# Fitting an antibody to a Hymenobacter KTSC domain

The surface covered by this antibody comprised a helix, the strands beside it and nearby loops of a KTSC domain-containing protein from Hymenobacter. The binder was an Fv, a pair of heavy and light variable domains.

Target sequence: MPYSLQTFQSIPFEQQVTVVWNEGKYIATRYEEEDTVGLYHMDGGFFVELYYDSYQNKMVERTNSFSDPEGLEDYTPYVKLNDLM

Starting binder: VH: EVQLQESGPSLVKPSQTLSLTCSVTGDSISYYNWSWIRKFPGNKLEYMGYILDDFLTDYHPSLKSRISITRDTSKNQYYLQLNSVTTEDTATYYCARRYFDYWGQGTSVTVSS VL: DIVLTQSPATLSVTPGDSVSLSCRASQSVSTLVHWYQQKSHESPRLLIKYASELESGIPSRFSGSGSGTDFTLSINSVETEDFGMYFCQQDYLGEITFGGGTKLEIK

Backbone model:
């Protein structure tokens, strides 16, 4: 069964990272000052960002999950919206 | 159906670079983490690293100084380069999607003079 | 590094027997253990993910359990096609390691 956004947000961070890597569909990368951020689309109809710390051997330091399309605004230059729908 | 196929030389001399190709059909490599794993004689499996983006890769710490994983999305292929090989790099090499729902058939590589 | 220790190294059984294979982690990995089967001259095949979730297309005689450090793969009524190597794997916090494997062989 695919995770819903609510169920995904209720599981521990460590499990969130693994679930995203094993079940998510990578969409795009964006860059912030010291972080690389990967955007994934989940089968349950929501999005997850994985924040990779460049200084710490590319370890995931946090996640951000959302279903609202406003969360995609930072990716519009890099991503065809048809691929996200 | 997603399929992965490894290709490359079966014999490499010590100190040379091992270069392998993974050809993917049935899906785009742009969408997932793509990994290399190897199995040594004696059945020990070792995760080597992955590529997600041309600039987002991760490598096993013991290999970090001599490994490179790259991709060509137009060919739907990704690649392994392992520099300065020794006989201890003799193994069967697999490409795999994510961690690890689809695997290639594996390609046997021997490092010998 | 998180070390996964599988036991026994070899398990000899007769078809129809039920068996359990052990995987123990050197530290807690929550439920983030996955199980693979590898038959001779074949690629590994994913059987169980997240300790207990059966992968689509895998026979229901396979099951998994455990959390923290102790994990078990069970095969109820082994069939002749089940003989081969079995590996556990963890991916806690992005560290990926495999167990040393258990060989399931005919008695």
């Amino acid at each position: 069964m695919p995770y819903s956004l609510q169920t995904f947000q209720s599981i521990p961070f460590e499990q969130q990272v693994t679930v995203v890597w094993n079940e998510g569909k990578y969409i795009a990368t964006r860059y912030e000052e010291e972080d690389t951020v990967g955007l994934y689309h989940m089968d349950g109809g929501f999005f997850v960002e994985l924040y990779y710390d460049s200084y710490q051997n590319k370890m995931v330091e946090r996640t951000n999950s959302f279903s609202d399309p406003e969360g995609l605004e930072d990716y519009t230059p890099y991503v065809k919206l048809n691929d996200l729908m | 159906e997603v399929q992965l196929q490894e290709s490359g030389p079966s014999l490499v001399k010590p100190s040379q670079t091992l270069s392998l190709t993974c050809s993917v059909t049935g899906d785009s490599i742009s969408y997932y983490n793509w990994s290399w794993i190897r199995k040594f004689p004696g059945n020990k499996l070792e995760y080597m690293g992955y590529i997600l983006d041309d600039f987002l890769t991760d490598y096993h710490p013991s290999l970090k100084s001599r490994i490179s994983i790259t991709r060509d999305t137009s060919k739907n292929q990704y690649y392994l380069q392992l520099n300065s090989v020794t006989t201890e790099d003799t193994a069967t090499y697999y490409c795999a999607r994510r961690y690890f729902d689809y695997w290639g058939q594996g390609t046997s590589v021997t490092v010998s003079s | 590094d998180i070390v996964l220790t599988q036991s026994p190294a070899t398990l000899s059984v007769t078809p129809g027997d039920s068996v359990s294979l052990s995987c123990r982690a050197s530290q807690s990995v929550s439920t983030l253990v996955h199980w693979y089967q590898q038959k001779s001259h074949e690629s590994p095949r994913l059987l169980i993910k997240y300790a207990s979730e059966l992968e689509s297309g895998i026979p229901s005689r396979f099951s998994g359990s455990g959390s923290g450090t102790d994990f078990t793969l069970s095969i109820n009524s082994v069939e002749t096609e089940d003989f081969g190597m079995y590996f556990c794997q963890q991916d806690y916090l992005g560290e990926i390691t495999f167990g040393g494997g258990t060989k399931l062989e005919i008695k």

All structures and changes in binding came from computation, and none was measured. Numbering is sequential along each chain rather than by an antibody scheme. Binder residues are marked heavy or light, and all others belong to the target.

Initially, the light chain lay along the helix from Glu14 to Glu23. Heavy CDR-H3 met Trp21 and Asn22, while CDR-H1 and CDR-H2 covered strand residues including Lys25 and Tyr26.

## Mutant 1

Consider light Asp91 to Arg, which was predicted to worsen binding greatly. In CDR-L3, the aspartate had rested against Thr18, hydrogen-bonded to it through the backbone, and formed another bond to Asn22. The mutant could not be placed reliably on the target, suggesting that a long, positive side chain did not suit this close polar fit. The starting design remained the running best.

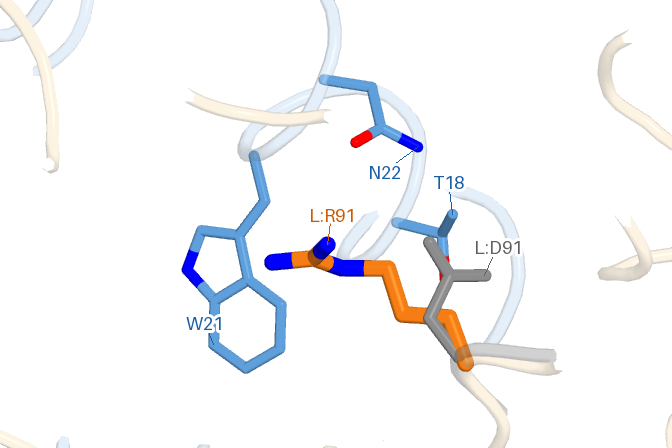
Light Asp91 to Arg, overlaid on the earlier pose near Thr18, Trp21 and Asn22, with the old side chain gray, the new one orange and target residues blue. Here and below, any dashes link polar atoms that lie close in one sampled model; a bond that most other predictions lack is treated as absent in the text.

## Mutant 2

The mutant combining heavy Tyr31 to Glu and heavy Tyr99 to Gly, modelled with the target, was seemingly a stronger binder. In CDR-H1, the glutamate preserved the packing on Lys25 and the backbone bond to Tyr26, and added a salt bridge to Lys25. In CDR-H3, the glycine gave up packing on Trp21 but bonded to Asn22 through its backbone. Either change could have helped, and both were carried forward in the new running best.

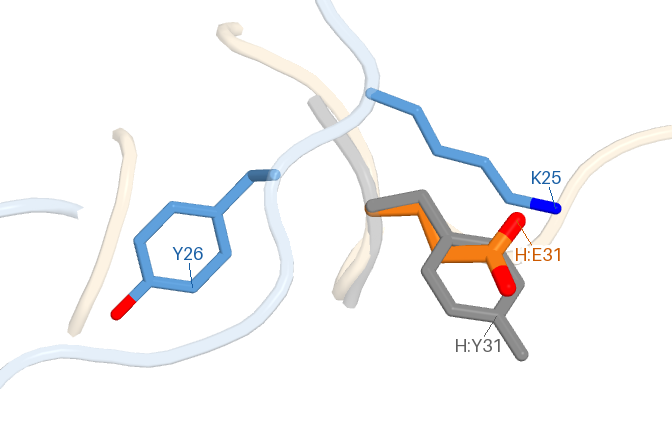
Heavy Tyr31 to Glu beside target Lys25 and Tyr26.

## Mutant 3

Heavy Arg98 to Leu, with light Tyr50 to Ala, Leu93 to Phe and Gly94 to Lys, likely made a far poorer binder than the running best. No dependable complex emerged. The substitutions removed the groups that bonded heavy Arg98 to Asn22 and light Tyr50 to Glu23, and added bulk to CDR-L3 near Phe13, Glu14 and Trp21. Their effects could not be separated, and none was retained.

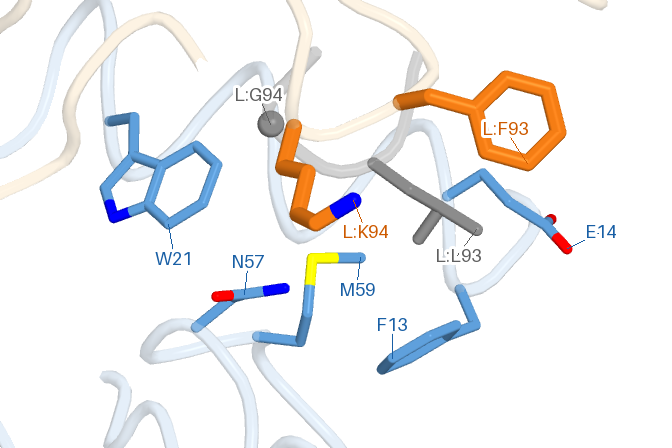
Light Leu93 to Phe and Gly94 to Lys, overlaid on the earlier pose near target Phe13, Glu14 and Trp21.

## Mutant 4

According to the model, heavy Glu31 to Met with light Tyr50 to Thr likely diminished binding. Methionine still lay against Lys25 but could not form the salt bridge. In CDR-L2, the tyrosine had covered Val19 and Glu23 and bonded to the latter, whereas the shorter threonine only grazed Gln15. Both losses plausibly mattered, and the running best stood.

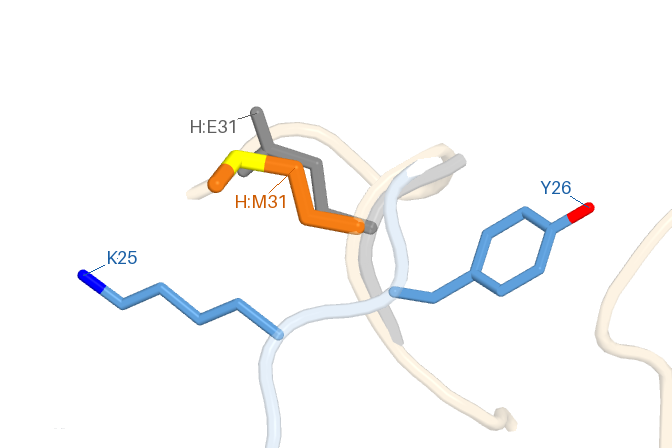
Heavy Glu31 to Met beside target Lys25 and Tyr26.

## Mutant 5

Consider heavy Leu52 to Gly with light Leu32 to Phe, a pair that tended to weaken predicted binding. Glycine abandoned the CDR-H2 leucine's packing on Tyr26 and Tyr40. In CDR-L1, phenylalanine kept Gln15 and Thr18 but lost Glu14. New contacts elsewhere apparently did not compensate, and the pair was set aside.

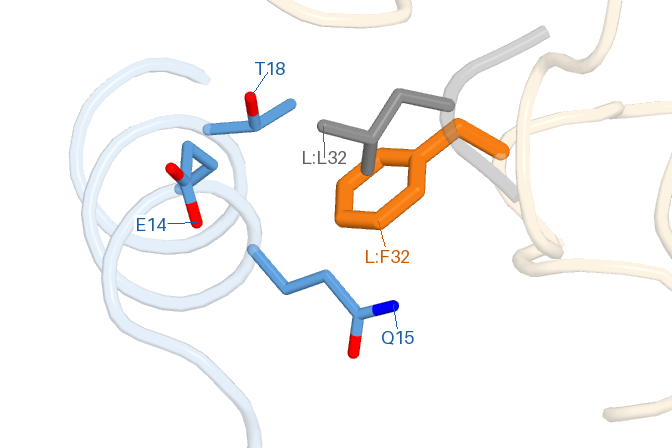
Light Leu32 to Phe beside target Glu14, Gln15 and Thr18.

## Mutant 6

With heavy Glu31 to Ile, Thr57 to Tyr and Gly99 to Thr, plus light Lys49 to Arg, the modelled mutant seemed a weaker binder. Two salt bridges disappeared, from heavy 31 to Lys25 and from light framework position 49 to Glu23, although arginine preserved the charge. Heavy Thr99 packed on Asn22 in place of the backbone bond, and heavy 57 still only brushed Lys58. The lost ion pairs offered a likely explanation, and the running best was unchanged.

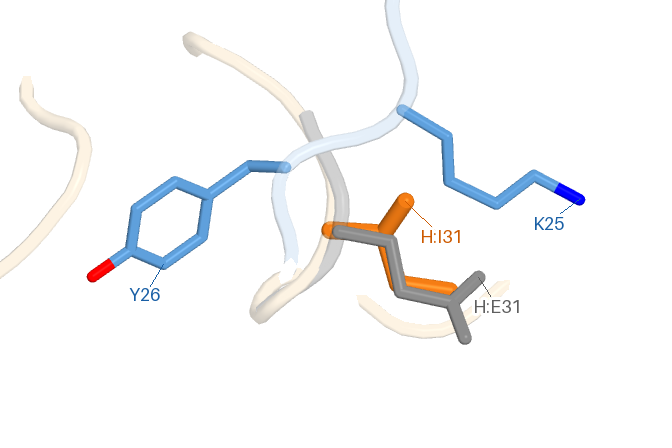
Heavy Glu31 to Ile beside target Lys25 and Tyr26.

## Mutant 7

Heavy Ser30 to Asp and Leu52 to Gly, with light Leu32 to Tyr and Asp91 to Glu, gave a binder expected to be far poorer than the running best. Its position on the target was uncertain. Heavy Ser30 had hardly touched Tyr26, but the other three residues had packed on the strands or helix. Glutamate's extra length may have disturbed the fit at Thr18 and Asn22, though this mutant could not establish that. It was discarded.

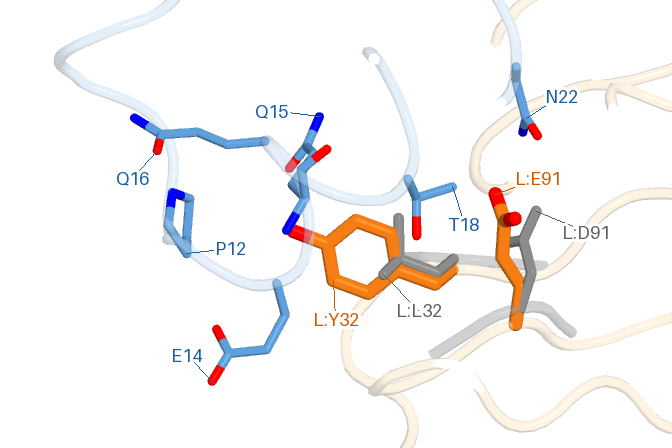
Light Leu32 to Tyr and Asp91 to Glu, overlaid on the earlier pose near target Glu14, Gln15, Thr18 and Asn22.

## Mutant 8

From what the model indicated, light Leu93 to Ser with Gly94 to Arg likely had little effect on binding. Serine relinquished the leucine's packing on Phe13 and Glu14, while arginine lay against Trp21 and Met59, where glycine had offered almost nothing. Loss and gain may have cancelled, or neither mattered much. The running best was retained.

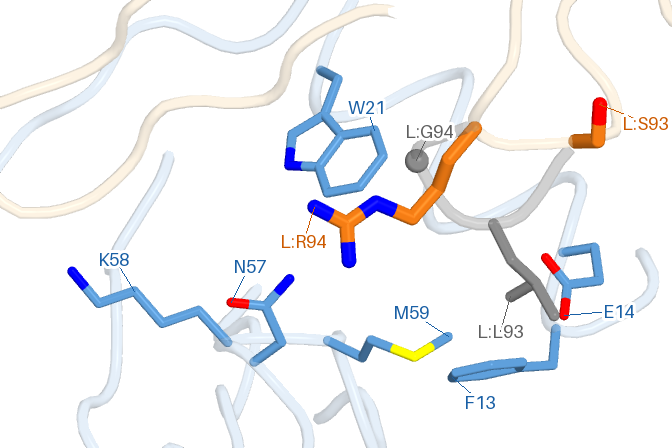
Light Leu93 to Ser and Gly94 to Arg near target Phe13, Glu14, Trp21 and Met59.

## Mutant 9

Consider heavy Asp53 to Asn and Arg98 to Val, with light Leu32 to Tyr and Tyr50 to Phe, which together worsened predicted binding sharply. The model found no convincing arrangement. Heavy Asp53 had bonded to Tyr26 and Thr29, heavy Arg98 to Asn22, and light Tyr50 to Glu23. Altering all three while enlarging light 32 against the helix may have been too disruptive, and nothing was carried forward.

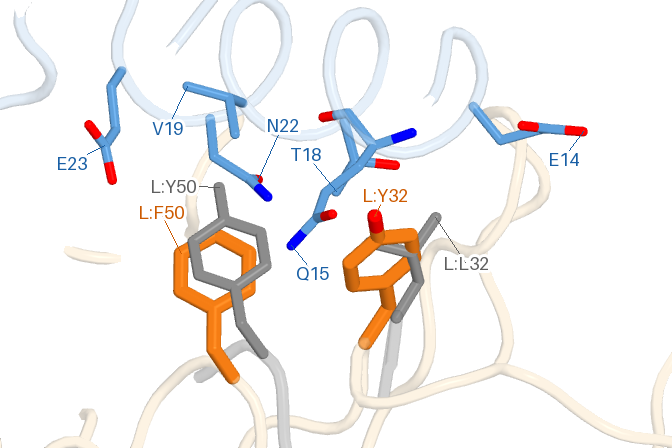
Light Leu32 to Tyr and Tyr50 to Phe near target Gln15, Thr18, Val19 and Glu23.

## Mutant 10

The light Gly94 to Met mutant, modelled in complex, was seemingly no different as a binder. Methionine reached Trp21, Met59 and Val60, while neighbouring light Leu93 lost Phe13. The position evidently had room for a long side chain, but filling it brought no clear predicted benefit, so the running best stayed.

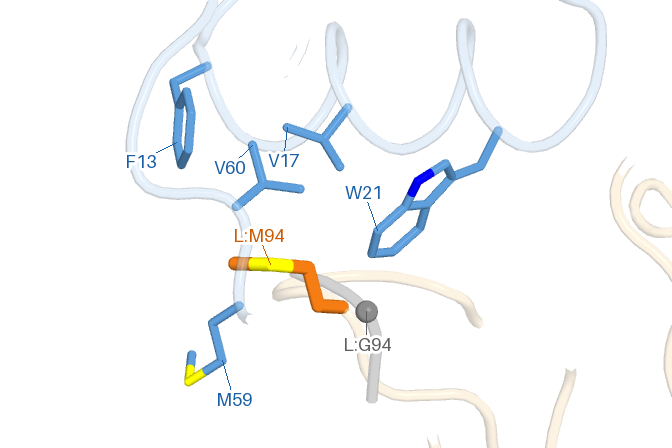
Light Gly94 to Met among target Phe13, Val17, Trp21, Met59 and Val60.

## Mutant 11

Light Asp91 to Tyr with Tyr92 to Asp likely produced a much poorer binder than the running best. No trustworthy complex was obtained. The exchange put a bulky ring where aspartate had fitted Thr18 and Asn22, and an acid where tyrosine had rested on the acidic Glu14. Crowding or repulsion could have been responsible, and both substitutions were dropped.

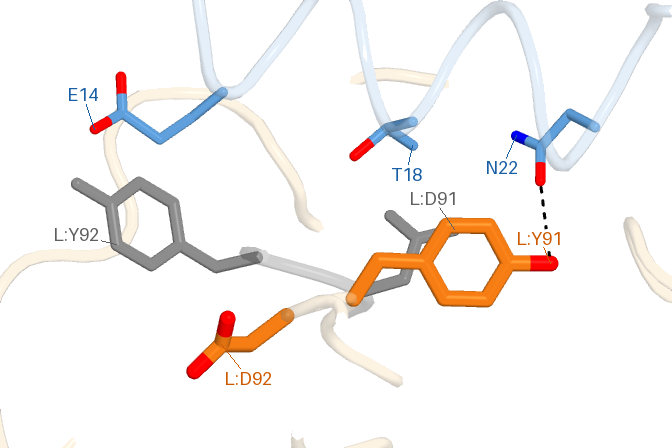
Light Asp91 to Tyr and Tyr92 to Asp near target Glu14, Thr18 and Asn22.

## Mutant 12

By the model's account, heavy Leu56 to Phe with light Tyr50 to Glu likely diminished binding greatly. Phenylalanine kept the CDR-H2 contacts with Thr36 and Tyr52 and added Lys58. Glutamate, however, replaced the tyrosine's packing and hydrogen bond with a negative charge close to Glu23. Repulsion seemed the likelier cause, although heavy-chain bonds to Tyr26 and Asn22 also vanished. The running best held.

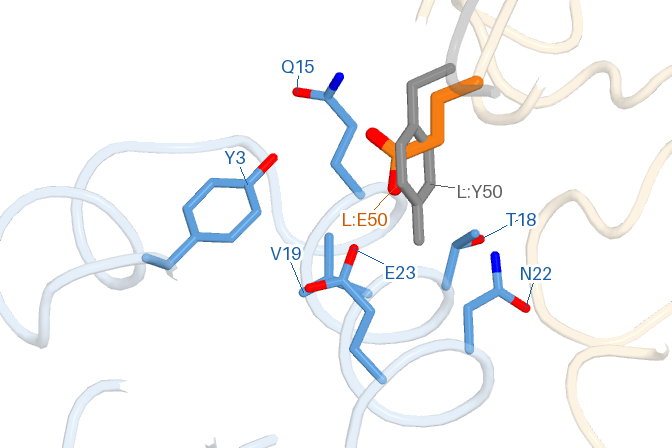
Light Tyr50 to Glu near target Val19, Asn22 and Glu23.

## Mutant 13

Consider heavy Asn33 to Tyr and Arg98 to Ile, with light Glu53 to Thr and Gly94 to Met, which together improved predicted binding. Where heavy Asn33 had scarcely reached Trp21, tyrosine packed on Trp21 and Tyr40 and hydrogen-bonded to Tyr40 and Tyr52. Heavy Ile98 kept Trp21 without the bond to Asn22, light Met94 met Val17 and Trp21, and light 53 still had no lasting contact.

Enclosing the tryptophan's broad ring probably helped, even though heavy Asp53 lost its bonds to Tyr26 and Thr29. Light Met94 had been neutral alone, and no single substitution could be credited. All four entered the running best.

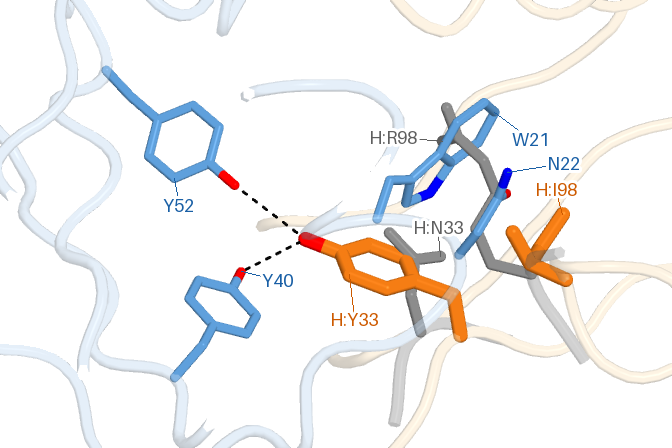
Heavy Asn33 to Tyr and Arg98 to Ile near target Trp21, Asn22, Tyr40 and Tyr52.

## Mutant 14

The heavy Leu56 to Arg mutant appeared to be a stronger binder in the modelled complex. Leucine had by then packed only on Tyr52. Arginine kept that contact, added Tyr26 and hydrogen-bonded to Thr29. Its long stem and flat, polar tip probably suited a patch of aromatic rings and hydroxyl groups. This mutant became the running best.

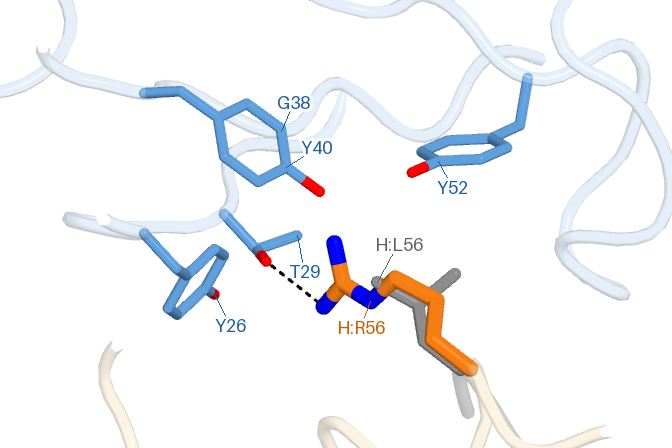
Heavy Leu56 to Arg among target Tyr26, Thr29, Tyr40 and Tyr52.

## Mutant 15

Heavy Gly99 to Arg, with light Ser30 to Thr, Leu32 to Gln and Tyr50 to Arg, likely gave a far poorer binder than the running best. Both arginines and the glutamine engaged Asn22, but the light chain lost its contacts from these positions to Gln15, Val19 and Glu23. The antibody shifted, and heavy Glu31 lost its packing on Lys25 and backbone bond to Tyr26. Crowding around Asn22 may have displaced it, and the mutant was not kept.

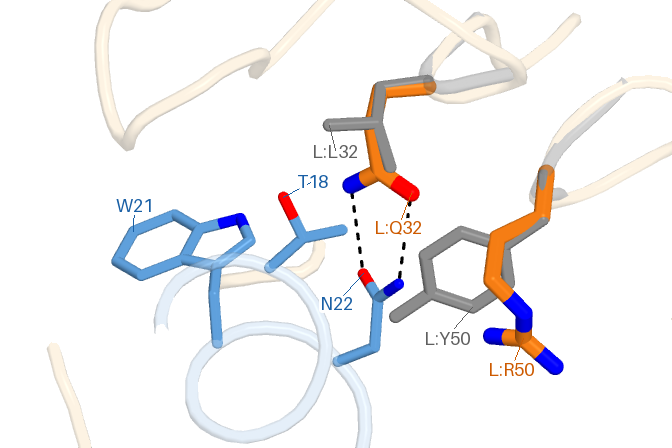
Light Tyr50 to Arg and Leu32 to Gln near target Thr18, Trp21 and Asn22, with the old binder overlaid on the new pose.

## What the predictions favored

Mutant 14 was the best design overall, with a confidently modelled interface and predicted binding far better than at the start. It carried heavy Glu31, Tyr33, Arg56, Ile98 and Gly99, and light Thr53 and Met94.

Final binder: VH: EVQLQESGPSLVKPSQTLSLTCSVTGDSISEYYWSWIRKFPGNKLEYMGYILDDFRTDYHPSLKSRISITRDTSKNQYYLQLNSVTTEDTATYYCARIGFDYWGQGTSVTVSS VL: DIVLTQSPATLSVTPGDSVSLSCRASQSVSTLVHWYQQKSHESPRLLIKYASTLESGIPSRFSGSGSGTDFTLSINSVETEDFGMYFCQQDYLMEITFGGGTKLEIK

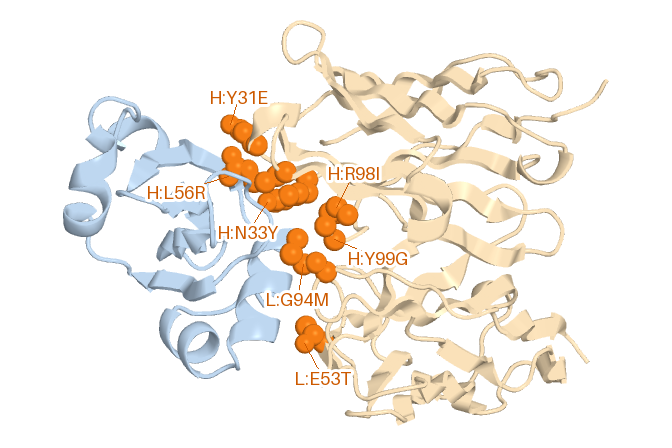
The final complex, with the target pale blue, the binder pale orange and side chains that differ from the start as orange spheres.

Along the target's helix, the predictions favored keeping light Asp91 against Thr18 and Asn22, light Tyr50 over Val19 and Glu23, light Leu32 on Gln15 and Thr18, and light Lys49 paired with Glu23. Every mutant altering these fared worse, though only light 91 was tested alone.

Around Trp21, they favored aromatic and aliphatic cover, including heavy Tyr33 and Ile98, with glycine at heavy 99. Leucine and valine at heavy 98 appeared only in unsuccessful combinations, so that preference remained uncertain, while light 93 and 94 tolerated some variation. On the strands, they favored an acid at heavy 31 opposite Lys25, leucine at heavy 52 on Tyr26, and arginine at heavy 56 reaching Thr29, the only gain traced to one substitution. They argued against larger residues at light 91, negative charge beside Glu23, and several long side chains converging on Asn22.